# Nanobody substitutions against a ribonuclease P protein

The target is the ribonuclease P protein component from Bacteria candidate phyla.

Target sequence: MLKKVNRLTSKFEFNITRKYGIKHVGSFVTVYSLKPTNYIGSVKVGVVVSNRVYPKAAKRNYFKRVLRENIRNAIKEIDENKVKNLWIVVQARQEIIGRTYEEISADIIKILQKIFIAN

Starting nanobody, numbered sequentially along the chain: DVQLVESGGGLVNPGGSLRLSCAASGRPISSLGTGWFRQAPGKEREFVVAIYGSGATIDAVSLEGRFTISRDNAKNTVYLQINSLRPEDTAVYYCASAPAVSLAALLRPRRYDYWGQGTLVTVSS

Here is the predicted structure of the unmutated complex.
Amino acid sequence: MLKKVNRLTSKFEFNITRKYGIKHVGSFVTVYSLKPTNYIGSVKVGVVVSNRVYPKAAKRNYFKRVLRENIRNAIKEIDENKVKNLWIVVQARQEIIGRTYEEISADIIKILQKIFIAN
Amino acid sequence: DVQLVESGGGLVNPGGSLRLSCAASGRPISSLGTGWFRQAPGKEREFVVAIYGSGATIDAVSLEGRFTISRDNAKNTVYLQINSLRPEDTAVYYCASAPAVSLAALLRPRRYDYWGQGTLVTVSS
Repeated sequence: MLKKVNRLTSKFEFNITRKYGIKHVGSFVTVYSLKPTNYIGSVKVGVVVSNRVYPKAAKRNYFKRVLRENIRNAIKEIDENKVKNLWIVVQARQEIIGRTYEEISADIIKILQKIFIAN
Repeated sequence: DVQLVESGGGLVNPGGSLRLSCAASGRPISSLGTGWFRQAPGKEREFVVAIYGSGATIDAVSLEGRFTISRDNAKNTVYLQINSLRPEDTAVYYCASAPAVSLAALLRPRRYDYWGQGTLVTVSS
């Protein structure tokens, strides 16, 4: 789904992005964006679907795949220079349950437009 | 194999509303992503709003929700409703379509295979 270079992988990266990043609240997701001091490189993205959103791991993995696919498509379509030097965490909200792939996509793409245009 | 014809442009007063139509032939619009773009004099073509084959929509954040897309599958027609018109909305408006692609791809004009001729909207200053 996401290329390795575009993945947040450590608990540290997730934690500081959520703590210090700019919070954007959508209908079905919350998105944190951070321009880390001294980070030069491709955008890195992580996704969070907690067991409080859905207790079964298989369904959480489905939502994670949906979120990653949407982020991959957005990165592909937006100007490479506008997506550099960012860490992004996309966190599912409870309201994501029962939403279609396309409804979730529209919510994410709207927020990502804001983040990438401002960057 | 797809032809698109826009209509409904014209001169309108600021604060007014206008509905543009995009009549499609060749393929059902339910099998296509359809988007609206606009081009003001001296500017690049700008994404306005799009509708995916499933009915999901996405709009340009900068346009503040004043632009709404809808469709009528029976008439094979896609509509653009423009509300609270401002002089800066003056542009040639184009509809465009493409086979099933990601919703993010619909933001980009080069991802569209078929284009209408455009319809001029003028908002008096």

All structures and outcomes here reflect how a model predicts the interface, and none is a laboratory measurement.

## Round 1: Ala104→Asp

Ala104→Asp, in the nanobody's CDR3, is expected to reduce affinity sharply. The alanine rests against the target's Asn73, Glu77 and Ile109, while the aspartate variant has no reliably predicted binding pose. A carboxylate here would sit between another negative charge and a hydrocarbon side chain, so repulsion and the cost of shedding water are plausible causes. The starting design remains the baseline, the best design so far.

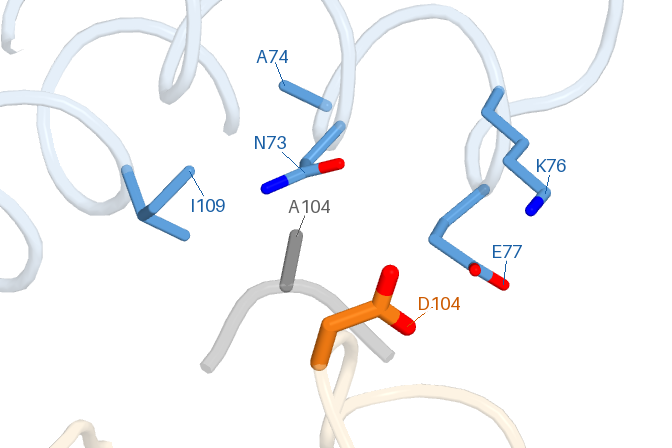
Ala104→Asp overlaid on the earlier design's pose near target Asn73, Glu77 and Ile109, with the old side chain gray, the new one orange and target residues blue. These views use one predicted model apiece and draw its polar contacts as dashes; the text goes by what most predictions agree on, which may be fewer bonds.

## Round 2: Leu107→Asp

With Leu107→Asp, also in CDR3, computed binding goes down steeply. Leucine lies against the target's Gln113, and with aspartate the model cannot place the nanobody with confidence. The shorter, charged side chain probably cannot replace leucine's nonpolar surface. Leu107 stays.

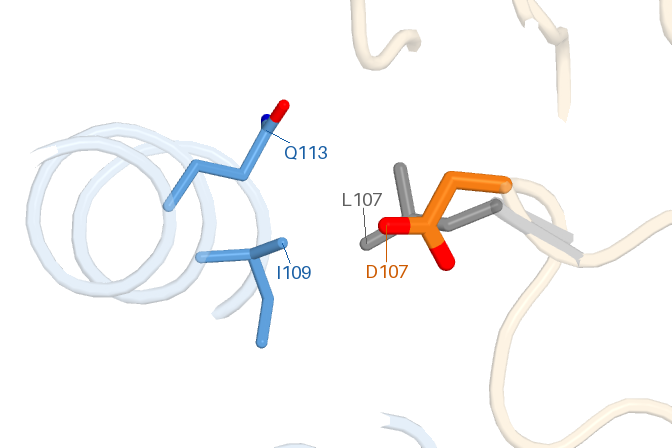
Leu107→Asp superimposed on the earlier design's pose, beside target Ile109 and Gln113.

## Round 3: Tyr52→Phe/Ile58→Val

The CDR2 pair Tyr52→Phe/Ile58→Val comes out ahead in the prediction. Phe52 lacks tyrosine's hydroxyl but still leans on the target's Glu102. Val58, one carbon smaller than isoleucine, keeps target Ile109 and lets go of Lys110.

CDR3 contacts shift as well. The nanobody's Leu107 reaches target Ile109, while its Ser102 and Ala104 leave Asn73 and its Arg111 stops packing against Glu77. Trimming CDR2 may let the nanobody settle more comfortably around Ile109, though neither substitution can be credited alone. The pair becomes the baseline.

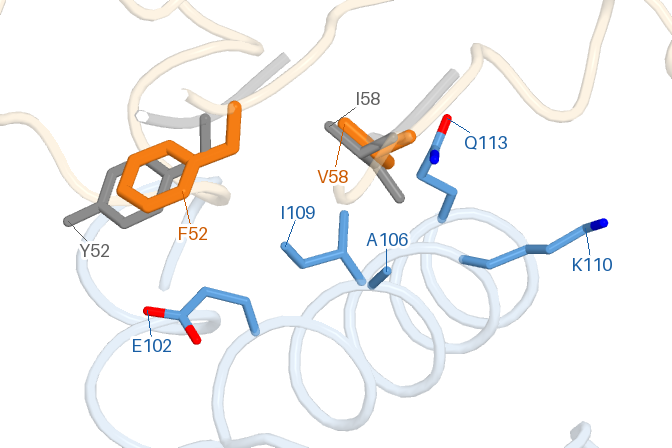
Tyr52→Phe/Ile58→Val with target Glu102, Ala106, Ile109, Lys110 and Gln113.

## Round 4: Asp59→Ser

Asp59→Ser, in CDR2, gives a poorer predicted binder. Both residues make a backbone hydrogen bond to the target's Gln113, so the contacts do not explain the drop. Asp59 is retained.

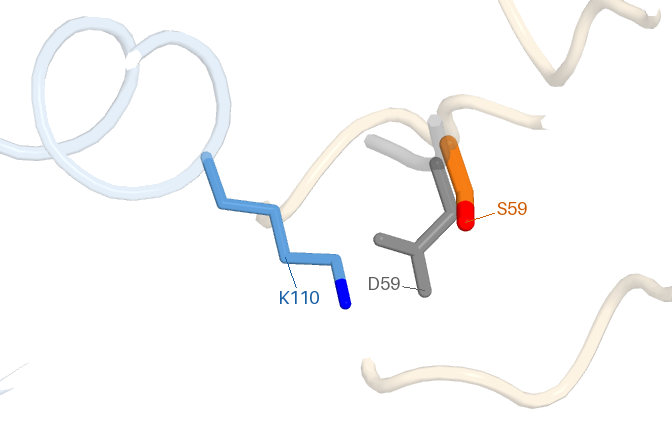
Asp59→Ser beside target Lys110.

## Round 5: Phe52→Arg/Ser102→Phe

Phe52→Arg/Ser102→Phe comes out behind the baseline in the prediction. In CDR2, Arg52 keeps the packing against target Glu102 and adds a salt bridge to it. In CDR3, the nanobody's Ser102 only grazes target Asn73 and Glu77, whereas phenylalanine presses against both. Nanobody Ser54 also gains a hydrogen bond to Glu102, and Arg108 a salt bridge to Glu77.

New contacts are therefore no guarantee of improvement. Immobilizing a flexible arginine or covering polar groups with a ring may cost more than it returns, but the two effects cannot be separated. Neither substitution is kept.

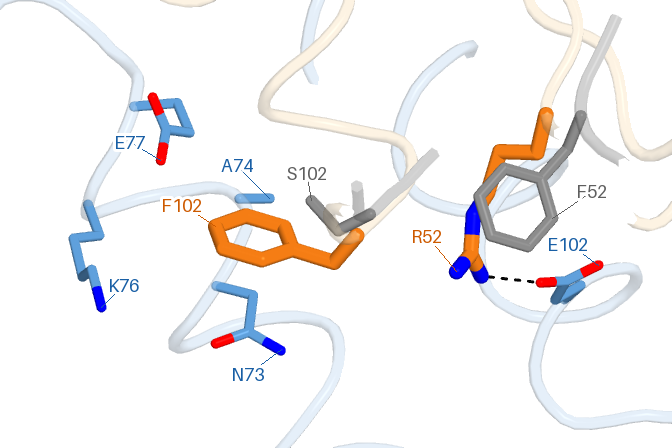
Phe52→Arg/Ser102→Phe with target Asn73, Glu77 and Glu102.

## Round 6: Leu103→Tyr

Leu103→Tyr, in CDR3, is a far poorer predicted binder. Leucine fits against Ser105, Ala106 and Ile109 on a target helix, and tyrosine leaves the complex without a dependable pose. The long, rigid ring is probably too bulky for a spot this close to the helix. The baseline keeps leucine.

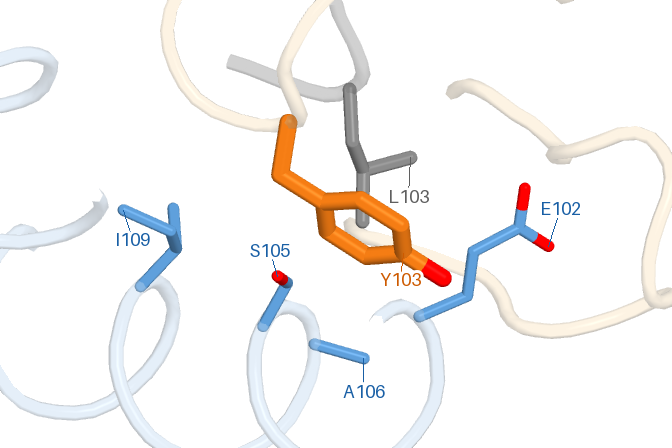
Leu103→Tyr with target Glu102, Ser105, Ala106 and Ile109.

## Round 7: Leu107→Thr/Arg111→Asn

Computed binding goes down with the CDR3 pair Leu107→Thr/Arg111→Asn. In this baseline, Leu107 touches the target's Ile78, Ile109 and Gln113. The smaller threonine gives up all three and merely brushes Glu77. At position 111, arginine's salt bridge to target Glu77 becomes a hydrogen bond from neutral asparagine.

The nanobody's Arg110 picks up a salt bridge to Glu77, its Ala104 moves off that residue, and both Ser102 and Ala104 return to target Asn73. These adjustments apparently fail to make up for the lost hydrophobic packing, the lost charge pair, or both. The pair is discarded.

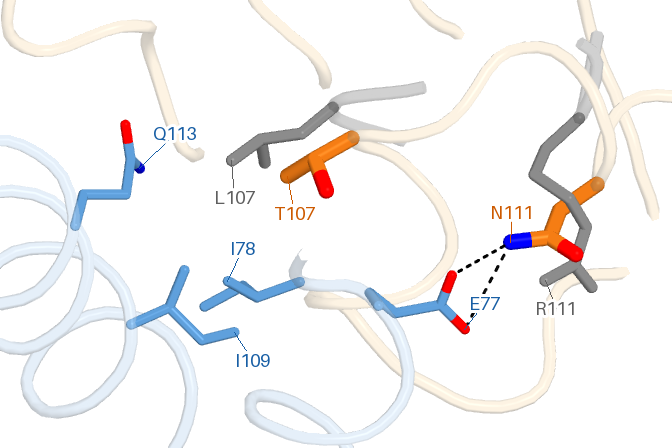
Leu107→Thr/Arg111→Asn with target Glu77, Ile78, Ile109 and Gln113.

## Round 8: Asp59→Asn

Asp59→Asn is expected to reduce affinity. Asparagine has nearly the shape of aspartate without its charge, and it preserves the backbone hydrogen bond to target Gln113. Over in CDR3, the nanobody's Ala104 loses touch with target Glu77, but nothing at position 59 itself accounts for the result. The baseline is unchanged.

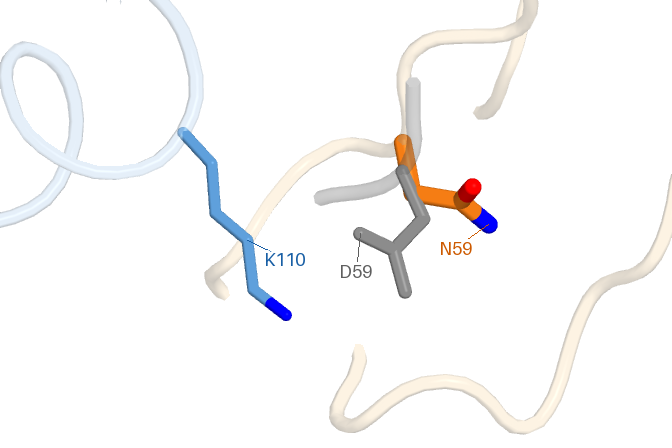
Asp59→Asn next to target Lys110.

## Round 9: Val58→Ile/Leu103→Val

The prediction puts Val58→Ile/Leu103→Val behind the baseline. The restored isoleucine in CDR2 contacts target Ala106 as well as Ile109, while the shortened CDR3 residue keeps Ser105 and Ile109 but loses Ala106. The nanobody's Ser102 and Arg111 also gain packing, against target Asn73 and Glu77 respectively.

In effect, one carbon moves from CDR3 to CDR2, and the contact with Ala106 moves with it. The result suggests that shape and placement matter more here than total hydrophobic bulk, although either substitution could be responsible. Val58 and Leu103 remain.

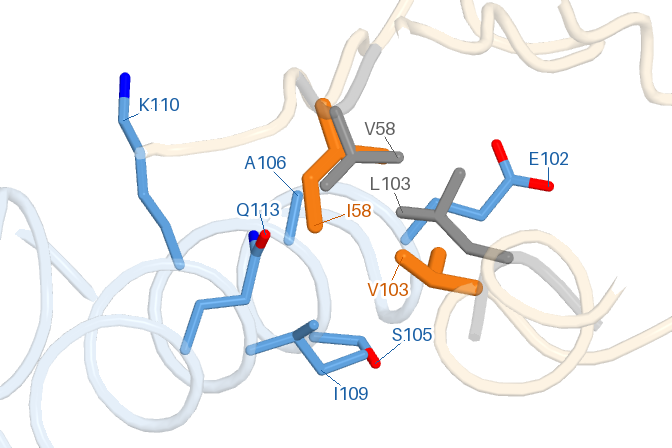
Val58→Ile/Leu103→Val with target Ser105, Ala106, Ile109 and Lys110.

## Round 10: Arg111→Met

Arg111→Met is expected to reduce affinity greatly. The baseline arginine forms a salt bridge with the target's Glu77, and the methionine variant yields no trustworthy pose. Methionine is long and flexible too, but it carries no charge and cannot donate a side-chain hydrogen bond. Since the asparagine in round 7 did bond to Glu77, a polar partner for this carboxylate appears important. Arginine is kept.

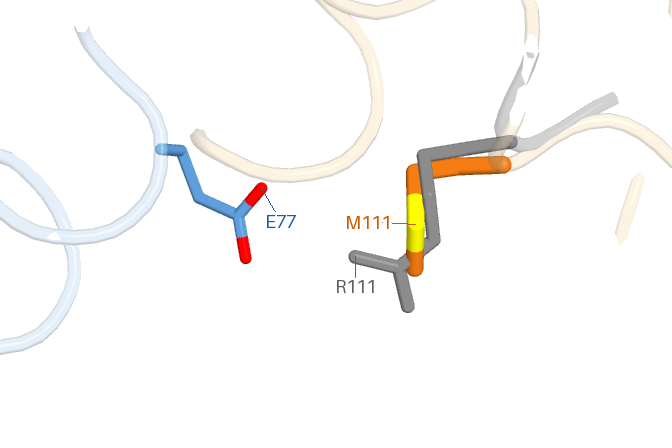
Arg111→Met beside target Glu77.

## Round 11: Phe52→Ser

Phe52→Ser is expected to enhance affinity. Phenylalanine only rests against the target's Glu102, whereas serine forms a hydrogen bond with it. The nearby nanobody Ser54 now bonds to the same glutamate, and Ala104 gains contact with target Ile78.

A carboxylate is a strong hydrogen bond acceptor, and two short hydroxyl side chains likely satisfy it without crowding. Compactness may matter as much as polarity, since the variant with the longer Arg52 also engaged Glu102 yet fell behind, albeit with a second substitution. Ser52 joins the baseline.

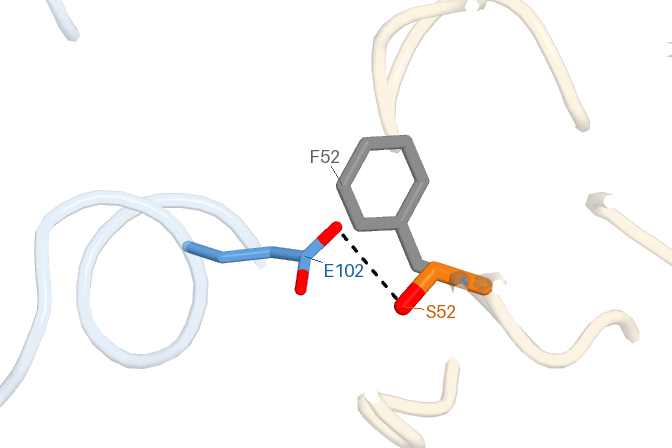
Phe52→Ser facing target Glu102.

## Round 12: Ala98→Ser

Ala98→Ser, near the start of CDR3, leaves computed binding about the same. Neither residue touches the target consistently, so the added hydroxyl has no evident partner there. The nanobody's Ala104 loses its contact with target Ile78, seemingly at little cost. With no clear gain, Ala98 stays.

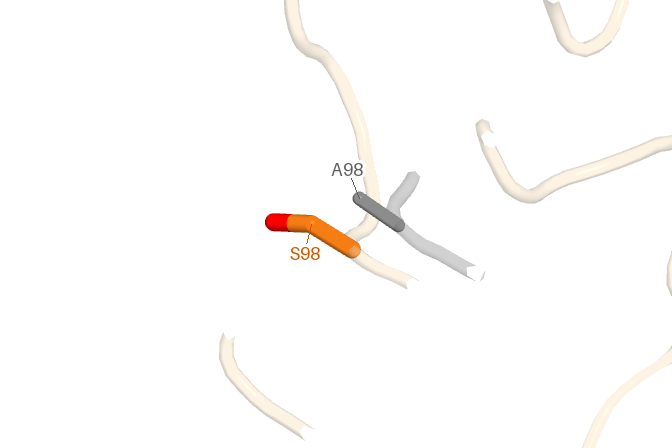
Ala98→Ser, with no target residue near enough to be drawn.

## Round 13: Ser54→His/Val58→Ile

Ser54→His/Val58→Ile, both in CDR2, makes a poorer predicted binder. Histidine lies against target Glu102 without the hydrogen bond that serine supplied. Val58 touches both Ala106 and Ile109 in this baseline, but the larger isoleucine holds only Ile109.

The effects spread across the interface. The nanobody's Val61, Leu103 and Ala104 lose target Lys110, Ile109 and Ala74, respectively. Its Asp59 gains a salt bridge to Lys110, and its Ser102 and Ala104 meet target Asn73. Extra bulk in CDR2 may shift the nanobody away from its better fit, though the blame cannot be assigned to one position. Both substitutions are dropped.

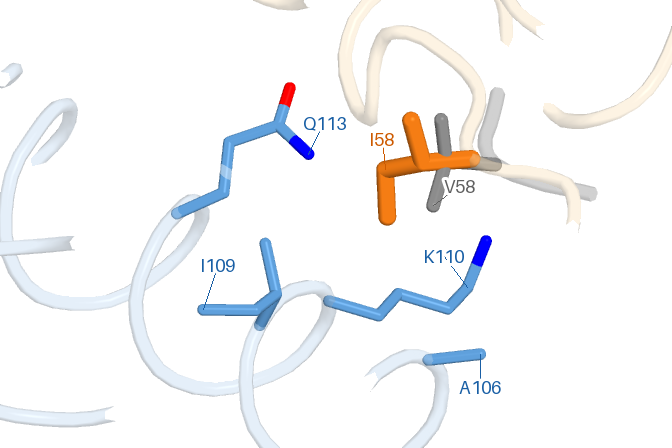
Val58→Ile with target Ala106, Ile109, Lys110 and Gln113.

## Round 14: Ala56→Val

Computed binding goes up with Ala56→Val in CDR2. Alanine reaches only the target's Glu102, while valine spans Glu102 and Glu103. In CDR3, Arg108 gains packing against target Glu77 and Ala104 loses Ile78.

Glutamate has a short hydrocarbon stem beneath its charged tip, and valine's two methyl groups may cover these stems while leaving the carboxylates free for polar partners. Val56 is carried into the baseline.

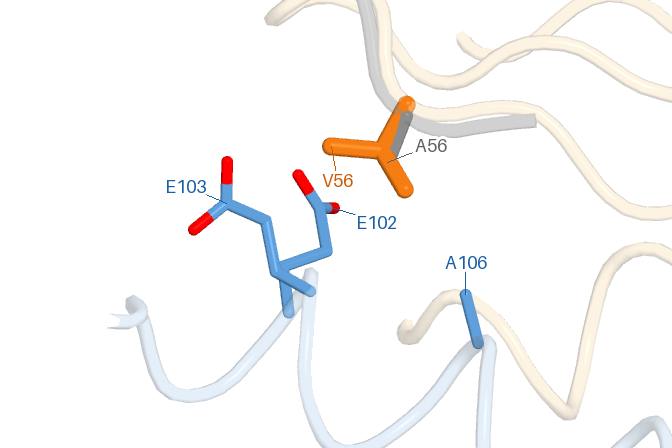
Ala56→Val with target Glu102, Glu103 and Ala106.

## Round 15: Ala104→Val

Ala104→Val comes out roughly level in the prediction. Valine keeps alanine's contacts with target Ala74, Glu77 and Ile109 and adds Ile78, while the nanobody's Arg111 gains packing against Glu77. The site evidently has room for a little more hydrocarbon without rewarding it. This suggests that aspartate's problem in round 1 was charge more than size. The baseline retains alanine.

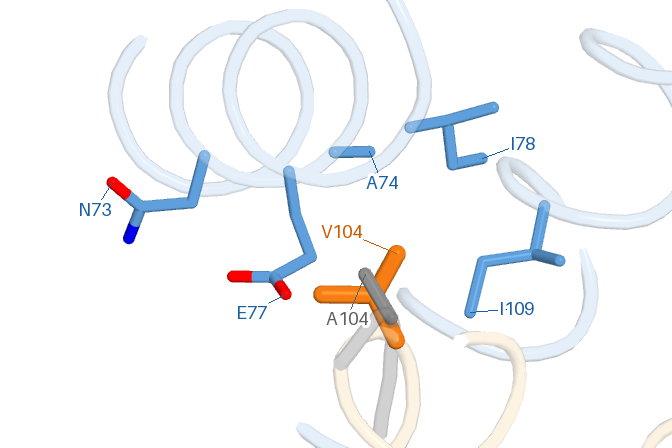
Ala104→Val among target Ala74, Glu77, Ile78 and Ile109.

## Round 16: Leu107→Arg

Leu107→Arg falls far behind in the prediction. Leucine nestles against the target's Ile78, Ile109 and Gln113, and no convincing pose emerges with arginine. Both a negative and a positive side chain have now caused large predicted losses here, and the threonine variant also declined. The likeliest reading is that this largely hydrophobic patch needs a nonpolar partner long enough to reach it. Leu107 is preserved.

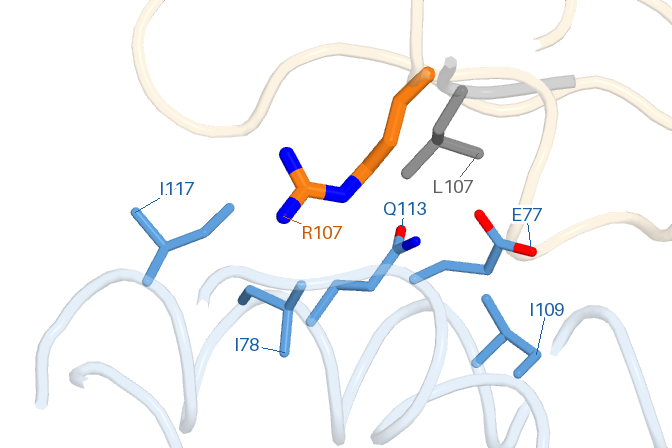
Leu107→Arg with target Ile78, Ile109, Gln113 and Ile117.

## Round 17: Asp59→Ile

Predicted affinity is essentially unchanged by Asp59→Ile. The backbone hydrogen bond to target Gln113 survives again. The nanobody's Glu64 forms a salt bridge with target Lys110, while its Val61 loses contact with that lysine.

A negative charge at position 59 thus seems dispensable. The new salt bridge may compensate, but why isoleucine is tolerated when serine and asparagine were not, in an earlier baseline, remains unclear. Asp59 stays.

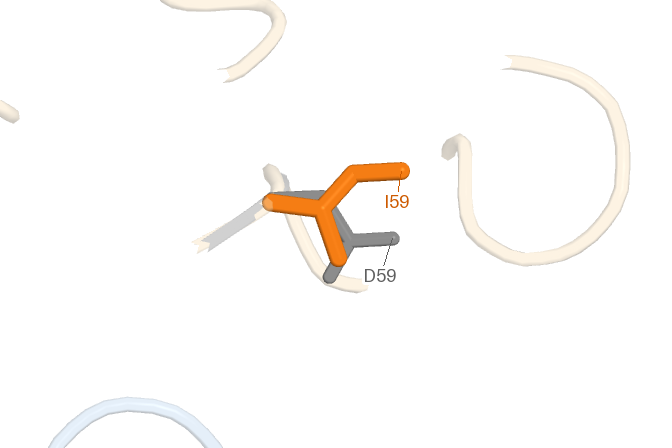
Asp59→Ile, with no target residue within drawing range.

## The resulting design

The best design overall is the baseline from round 14, a far better predicted binder than the starting nanobody, with a confidently modelled interface. It carries Tyr52→Ser/Ala56→Val/Ile58→Val, all in CDR2, with position 52 having passed through phenylalanine.

Final sequence: DVQLVESGGGLVNPGGSLRLSCAASGRPISSLGTGWFRQAPGKEREFVVAISGSGVTVDAVSLEGRFTISRDNAKNTVYLQINSLRPEDTAVYYCASAPAVSLAALLRPRRYDYWGQGTLVTVSS

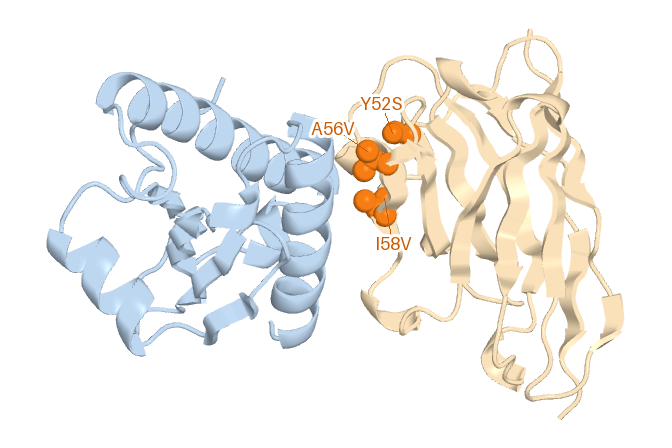
The whole final complex, with the target pale blue, the nanobody pale orange and the side chains that differ from the start as orange spheres.

## What the predictions favor against this target

The site is helical, with a hydrophobic center at target Ile78, Ala106 and Ile109. Over this center, the predictions favor aliphatic nanobody residues of the right size: leucine at 103 and 107, alanine or valine at 104, and valine at 58, though that last position was only ever changed in pairs.

Around the center, they favor well-matched partners for the target's polar residues. Target Glu102 takes hydrogen bonds from the compact nanobody Ser52 and Ser54, while Val56 covers it and Glu103. Target Glu77 takes a salt bridge from nanobody Arg111 and a hydrogen bond to its backbone from Arg108. Target Gln113 is held by backbone hydrogen bonds involving nanobody Asp59 and the framework residue Val61, which also lies against Lys110 and Lys114.

The predictions argue most strongly against a negative charge at nanobody position 104, either charge at 107, a bulky ring at 103 and a nonpolar replacement for Arg111. They also disfavor serine or asparagine at 59. Extra contacts alone are a poor guide, since the modelled gains come from small side chains that suit the surface they meet.